# Editing a nanobody against Maribacter chorismate mutase

The starting design is a nanobody (VHH) with no settled place on its target, chorismate mutase from Maribacter: the modelling cannot say with confidence how the two sit together. Every structure here is predicted, and every verdict on binding is computed from those structures rather than measured.

Target sequence: MQTEAVYSSDLTFNLEIWKRELKFHLSELDMFQKKLEEIAGREDNGQSSLDLENFQNRILIERDAIGKLLHRCRAKLGNLHSADHYKNIDGQVQYEKRPLYDDLKHYIKLHYDFKEDIMEFFLKWL

Starting nanobody: QVQLVETGGGLVQPGGSLRLSCTASGFTFSDYVVTWYRQAPGKQRELVAVINVYLDVTNYTDSVRGRFTISRDNTKNMVYLQMNSLKPEDTAVYYCNVNNSNSWGQGTQVTVSS

Co-folded model of the target and the binder:
């Protein structure tokens, strides 16, 4: 377990940026889901049926992962709001960086891999 | 070339249990989302369970929730499906798959019968 002293304002900035990114990705998944549903309703989608199921499955699991990551970001922000930081008057707090950062980095890589795959799939319908 | 191998199927009585295993060559599961599917005779493949292997985030189709558990062992590069309280409607060929592959293994047959 690694901890490091960081400025509270820097940690808040980074957590707010990640929260913003996660919310944006949820909105992207909403757009993708709507398009998948449109394609699924077409009479000529038979060869794409398994692909549609795979992408819908990926959206399902990604929404759950984003929800859990958002909760962790919000929990850390809540802890920073606590009055329990008075001994760090210079604005520094101890932060266990690696678990949340590593999980966010891994999620983001998977999200962009997913986007590449689904956008290639959408090209087939032009 | 991704090759996926499903093992652990068999014949079991209703209420019984089986543990399926998914192994792969040529890649590390922890970089992917792994899904168990099943296909009964004359039916389309359907999703059973899904895991984000790295984050250990799981979900299940409603008909198996509470009875089946998907899990991983990253040290062995394996994904499992523990199936408890098996019912005749769980009879199917079970497949594992990763989200970047159109390759399917042979599957493993699960038969639940008196």
């Amino acid at each position: 377990m690694q901890t490091e002293a960081v400025y509270s304002s820097d940690l808040t900035f980074n957590l707010e940026i990640w929260k913003r990114e996660l919310k944006f990705h949820l909105s992207e998944l909403d757009m993708f889901q709507k398009k998948l549903e449109e394609i699924a309703g077409r009479e000529d989608n038979g060869q794409s049926s398994l692909d549609l199921e795979n992408f819908q499955n990926r959206i399902l699991i990604e929404r759950d992962a984003i929800g859990k990551l958002l909760h962790r970001c919000r929990a850390k922000l809540g802890n920073l709001h606590s009055a329990d930081h008075y001994k760090n008057i210079d604005g520094q707090v101890q932060y266990e960086k690696r678990p949340l950062y590593d999980d966010l980095k891994h999620y983001i890589k998977l999200h962009y891999d997913f986007k590449e795959d689904i956008m290639e799939f959408f090209l087939k319908w032009l | 070339q991704v090759q996926l191998v499903e093992t652990g199927g068999g014949l079991v009585q209703p209420g019984g249990s089986l543990r399926l295993s998914c192994t792969a060559s040529g890649f590390t599961f922890s970089d992917y989302v792994v899904t168990w599917y099943r296909q009964a005779p004359g039916k389309q493949r359907e999703l059973v369970a899904v895991i984000n292997v790295y984050l250990d985030v799981t979900n299940y189709t409603d008909s198996v929730r509470g009875r089946f558990t998907i899990s991983r062992d990253n040290t062995k590069n394996m994904v499992y499906l523990q199936m408890n309280s098996l019912k005749p409607e769980d009879t199917a060929v079970y497949y594992c798959n990763v989200n970047n592959s159109n390759s399917w293994g042979q599957g493993t047959q699960v038969t639940v019968s008196s």

Residues are numbered sequentially along each chain, not by an antibody scheme. Each round edits the incumbent, meaning the best design so far.

## CDR1 and the middle of CDR2

Round 1. What happens when Y54F removes a hydroxyl from the binder's CDR2?

Prediction: Y54F ranks worse than the starting design. The aromatic ring remains but can no longer hydrogen-bond through its tip. Neither version docks reliably, so no particular contact explains the loss.

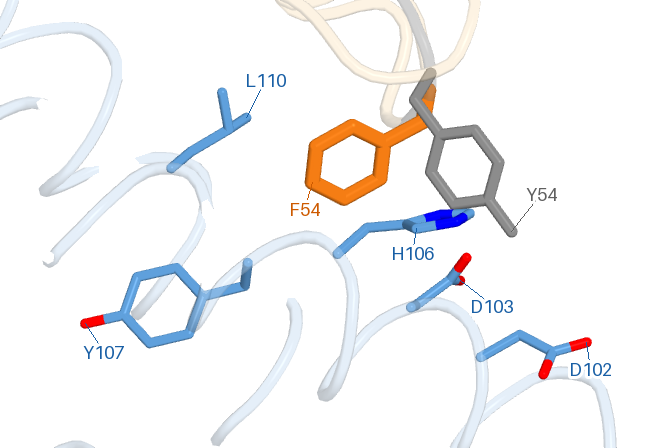
Y54F is shown with the old side chain in gray, the new one in orange, and target residues D102, D103, H106, Y107 and L110 in blue. Here and below, any dashes link polar atoms that lie close in one sampled model; the description keeps to bonds found in a majority of the models.

Round 2. How does the neighbouring edit L55I fare?

Prediction: L55I is predicted to bind worse. Isoleucine matches leucine in size but branches closer to the backbone. With the binder's placement uncertain before and after, contacts offer no explanation.

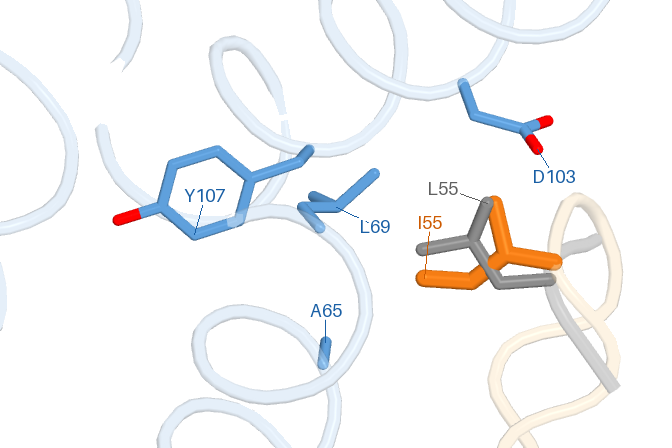
L55I is shown with target residues A65, L69, D103 and Y107.

Round 3. What does V33P, in CDR1, do to the complex?

Prediction: V33P is predicted to destabilize it. Proline restricts the backbone and removes an amide hydrogen, which might disturb the loop, but there is no dependable pose to check this against.

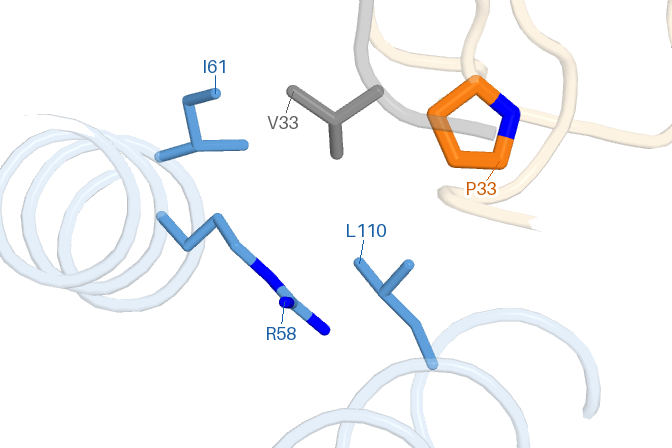
V33P appears with target residues R58, I61 and L110.

Round 4. What follows from T35R/T58V, which edits CDR1 and CDR2 together?

Prediction: The T35R/T58V design is expected to be a weaker binder. One threonine becomes long and positively charged, while the other trades its hydroxyl for a methyl group. Docking remains uncertain, and the two effects cannot be separated.

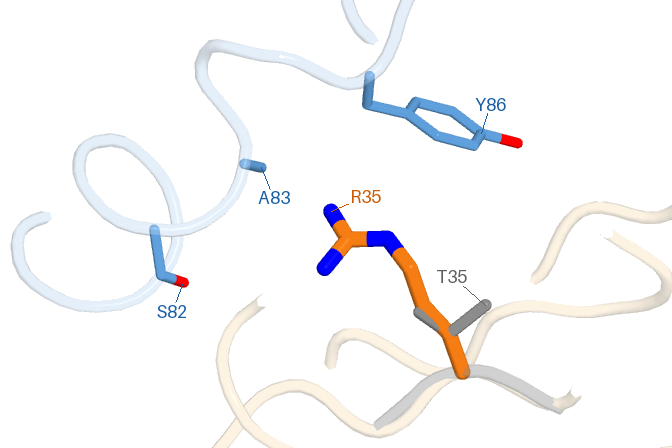
T35R is shown with target residues S82, A83 and Y86, with the old binder laid onto the new pose.

Round 5. How does CDR1 respond to V33L?

Prediction: V33L ranks worse. The side chain stays hydrophobic and grows by one carbon. Without a trustworthy placement, it is unclear what that bulk meets.

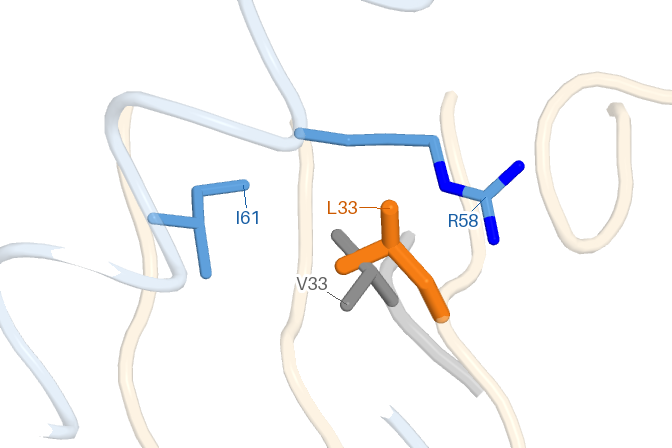
V33L appears with target residues R58 and I61.

Round 6. What if D31W replaces a CDR1 acid with a large aromatic group?

Prediction: With D31W, the nanobody is predicted to bind worse. Tryptophan offers a broad surface for packing, yet no clear binding mode emerges, and the cause of the decline stays open.

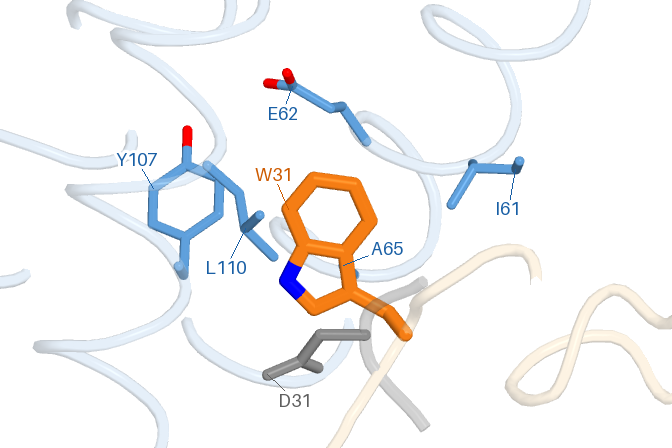
D31W is shown with target residues I61, E62, A65, Y107 and L110, with the old binder superimposed on the new pose.

Round 7. What does Y54E do in CDR2?

Prediction: Y54E is predicted to destabilize the complex. A flexible, negatively charged side chain replaces the ring, but the models are too uncertain to tie the result to any target residue.

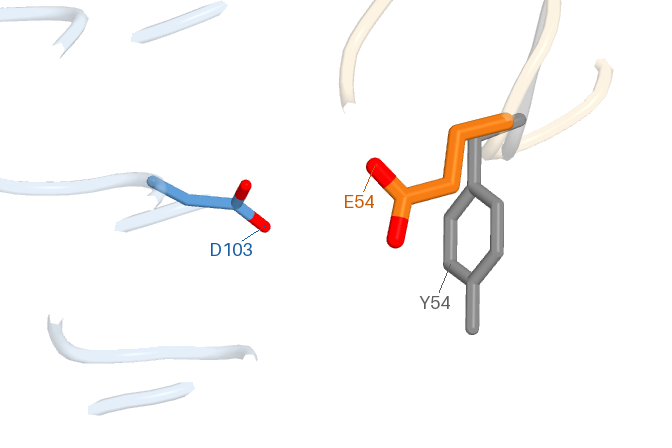
Y54E is shown with target residue D103, with the old binder laid onto the new pose.

Round 8. How does the design fare when T35A shortens a CDR1 side chain?

Prediction: T35A ranks worse. Alanine gives up threonine's hydroxyl and branching. The binder still lacks a definite site, so the reason cannot be read from contacts.

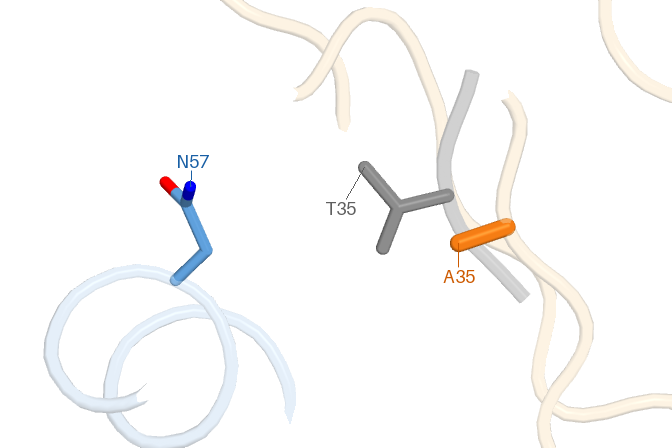
T35A appears with target residue N57.

Round 9. What comes of L55V in CDR2?

Prediction: L55V is expected to give a weaker binder. Valine has less reach than leucine, though the unresolved docking cannot show whether that matters. The starting design remains the incumbent.

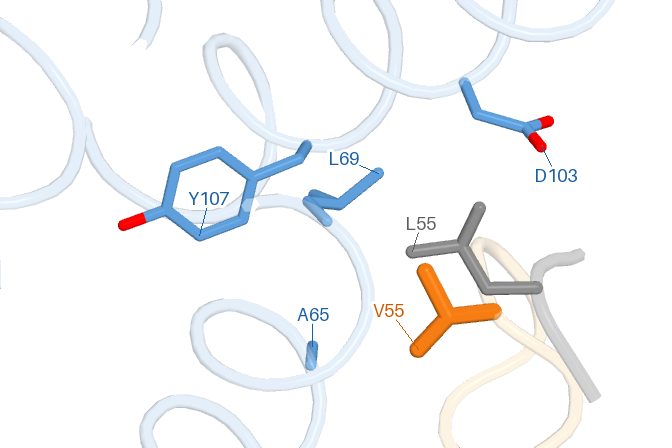
L55V is shown with target residues A65, L69, D103 and Y107.

## The flanks of CDR2 and nearby CDR1

Round 10. What happens when N52M replaces a polar amide in CDR2 with methionine?

Prediction: N52M is predicted to bind far better and is carried forward. The nanobody now adopts a well-defined pose, with M52 resting against I61, E62, A65 and L110 on the target's helices. Methionine is flexible and largely nonpolar, so it plausibly moulds itself to the hydrophobic patch formed by I61, A65 and L110. Asparagine would be costly to bury there without hydrogen-bond partners.

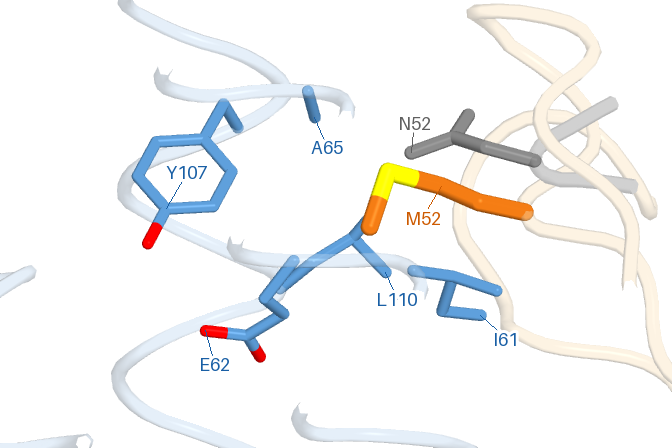
N52M is shown with target residues I61, E62, A65, Y107 and L110.

Round 11. How does the new incumbent respond to Y32I/N59K, in CDR1 and CDR2?

Prediction: Y32I/N59K ranks far worse and is dropped. In the incumbent, binder Y32 only grazes target L110, while binder N59 hydrogen-bonds to target N57. After the edits, the pose is no longer reliable. The longer, charged lysine may be unable to keep that hydrogen bond, but losing tyrosine could also reshape CDR1, so neither edit can be singled out.

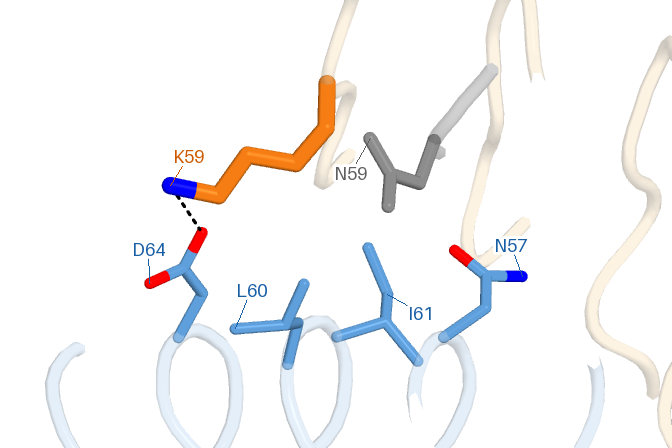
N59K appears with target residues N57, L60, I61 and D64.

Round 12. What is the effect of putting a charge into CDR1 with V33E?

Prediction: V33E is predicted to destabilize the complex, so valine stays. Binder V33 lies against target I61. Glutamate instead forms a salt bridge with target R58, but it also comes close to the like-charged E62. Elsewhere, hydrogen bonds disappear between binder Y54 and target D103, and between binder N100 and target N54. The salt bridge apparently cannot repay the repulsion and lost contacts, a reminder to consider every charged neighbour of a new charge.

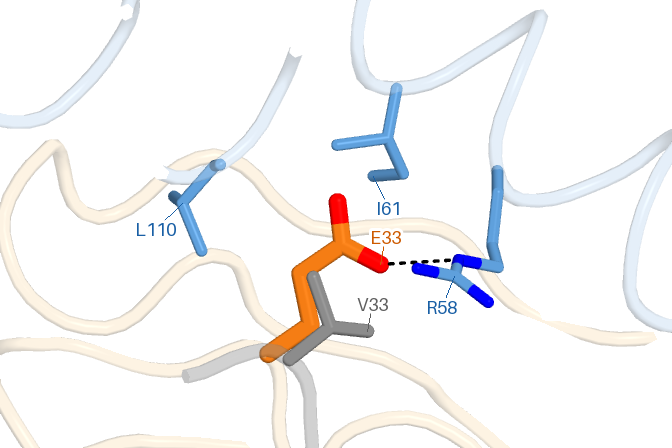
V33E is shown with target residues R58, I61 and L110.

## The target surface around H106 and L69

Round 13. What does S30I/Y54F do, removing a hydroxyl from both CDR1 and CDR2?

Prediction: The S30I/Y54F design is expected to be a far stronger binder, and both edits join N52M in the incumbent. Binder position 30 only brushes target H106, whether serine or isoleucine. Binder Y54 hydrogen-bonds to target D103 and leans on D103 and H106, whereas F54 gives up the bond and extends its packing to Y107 and L110. Binder D31 also gains a hydrogen bond to target H106, and binder L55 settles against target A65 and L69, although the hydrogen bond from binder N100 to target N54 is lost.

The ring may seat more fully without its polar tip once M52 holds the binder in place. Still, Y54F alone ranks worse on the starting design and S30I is never tried alone, so the credit belongs to the pair in this background.

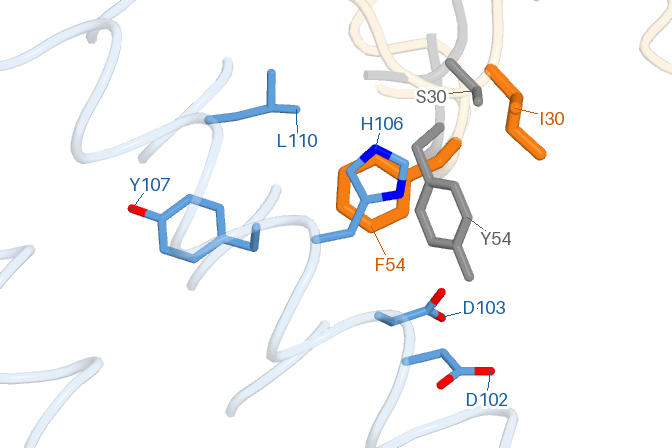
Y54F and S30I are shown with target residues D102, D103, H106, Y107 and L110.

Round 14. What results from V50F/L55T, both in CDR2?

Prediction: V50F/L55T is predicted to bind far worse, and the incumbent stands. Before the edits, binder V50 sits against target I61, and binder L55 covers target A65 and L69. Afterwards, the nanobody cannot be placed with confidence. Phenylalanine might crowd a space suited to valine, and threonine might be too short and polar for the patch at L69. Either or both could be responsible.

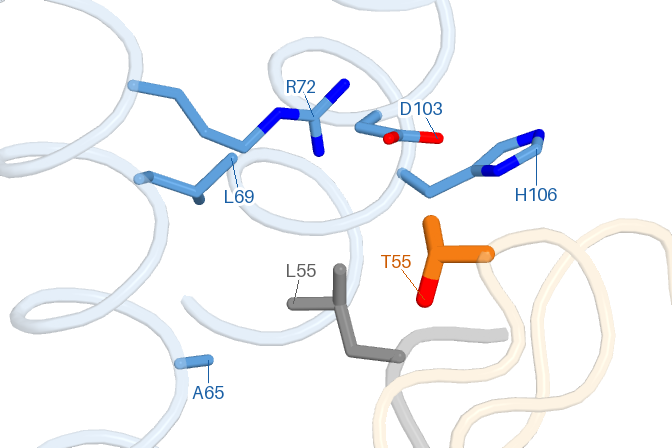
L55T appears with target residues A65, L69, R72, D103 and H106.

Round 15. How does L55I fare on the present incumbent?

Prediction: L55I is predicted to stabilize the complex and is kept. Binder I55 retains leucine's contacts with target A65 and L69 and also reaches K68. Nearby, binder M52 shifts its packing from target A65 to E62. Isoleucine's branching may suit this surface, including the nonpolar stem of the lysine. The same edit ranks worse in round 2, which suggests that its benefit depends on the loop already being seated here.

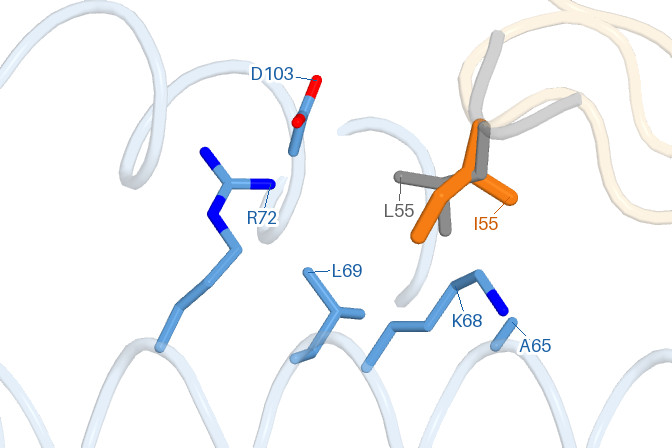
L55I is shown with target residues A65, K68, L69, R72 and D103.

Round 16. What happens when D31Q exchanges a CDR1 acid for a longer, neutral amide?

Prediction: D31Q ranks about the same and is not adopted. Binder D31 hydrogen-bonds to target H106, while Q31 packs against that histidine instead. One interaction seems roughly to compensate for the other.

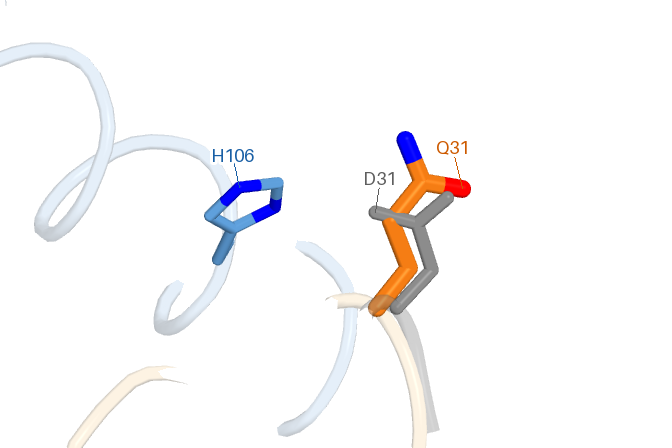
D31Q appears with target residue H106.

## The whole interface

The best design is the incumbent from round 15, carrying S30I/N52M/Y54F/L55I. It is predicted to bind far better than the starting nanobody, and its interface is modelled with confidence.

Final nanobody: QVQLVETGGGLVQPGGSLRLSCTASGFTFIDYVVTWYRQAPGKQRELVAVIMVFIDVTNYTDSVRGRFTISRDNTKNMVYLQMNSLKPEDTAVYYCNVNNSNSWGQGTQVTVSS

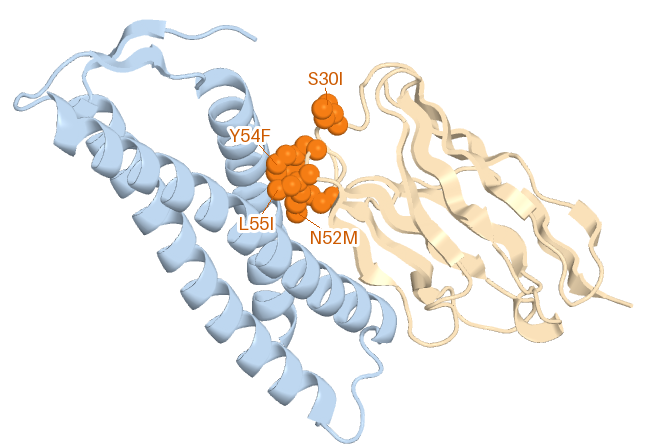
The final complex is shown with the target in pale blue, the binder in pale orange, and the side chains that differ from the start as orange spheres.

The predictions favor a hydrophobic CDR2 laid across the target's helices. The clearest preference is at binder position 52, where a flexible, nonpolar methionine meets target I61, E62 and L110. With that in place, they favor phenylalanine at 54, introduced together with isoleucine at 30, with the ring against target D103, H106, Y107 and L110. Isoleucine at 55 then suits target A65, K68 and L69. The binder's compact valines at 33, 50 and 57 all gather on target I61, with V33 also reaching R58 and L110, and V57 reaching D64, A65 and K68.

Polar side chains border this core. Binder D31 hydrogen-bonds to target H106, though glutamine serves about as well, and binder N59 and T61 hydrogen-bond to target N57 and E53, respectively. From the framework, Y37 lies against target L50 and hydrogen-bonds to N54, and L47 meets target E53, N54 and N57. N100 in CDR3 also rests on target N54. The framework and CDR3 positions, like V57, are never edited, so their preferences remain untested.

The predictions argue against an acid at binder position 33, close to target E62, and against the pairs Y32I/N59K and V50F/L55T, each of which unsettles the pose. They favor closely fitting nonpolar side chains over target I61, A65, L69 and L110, with hydrogen-bonding groups at the rim.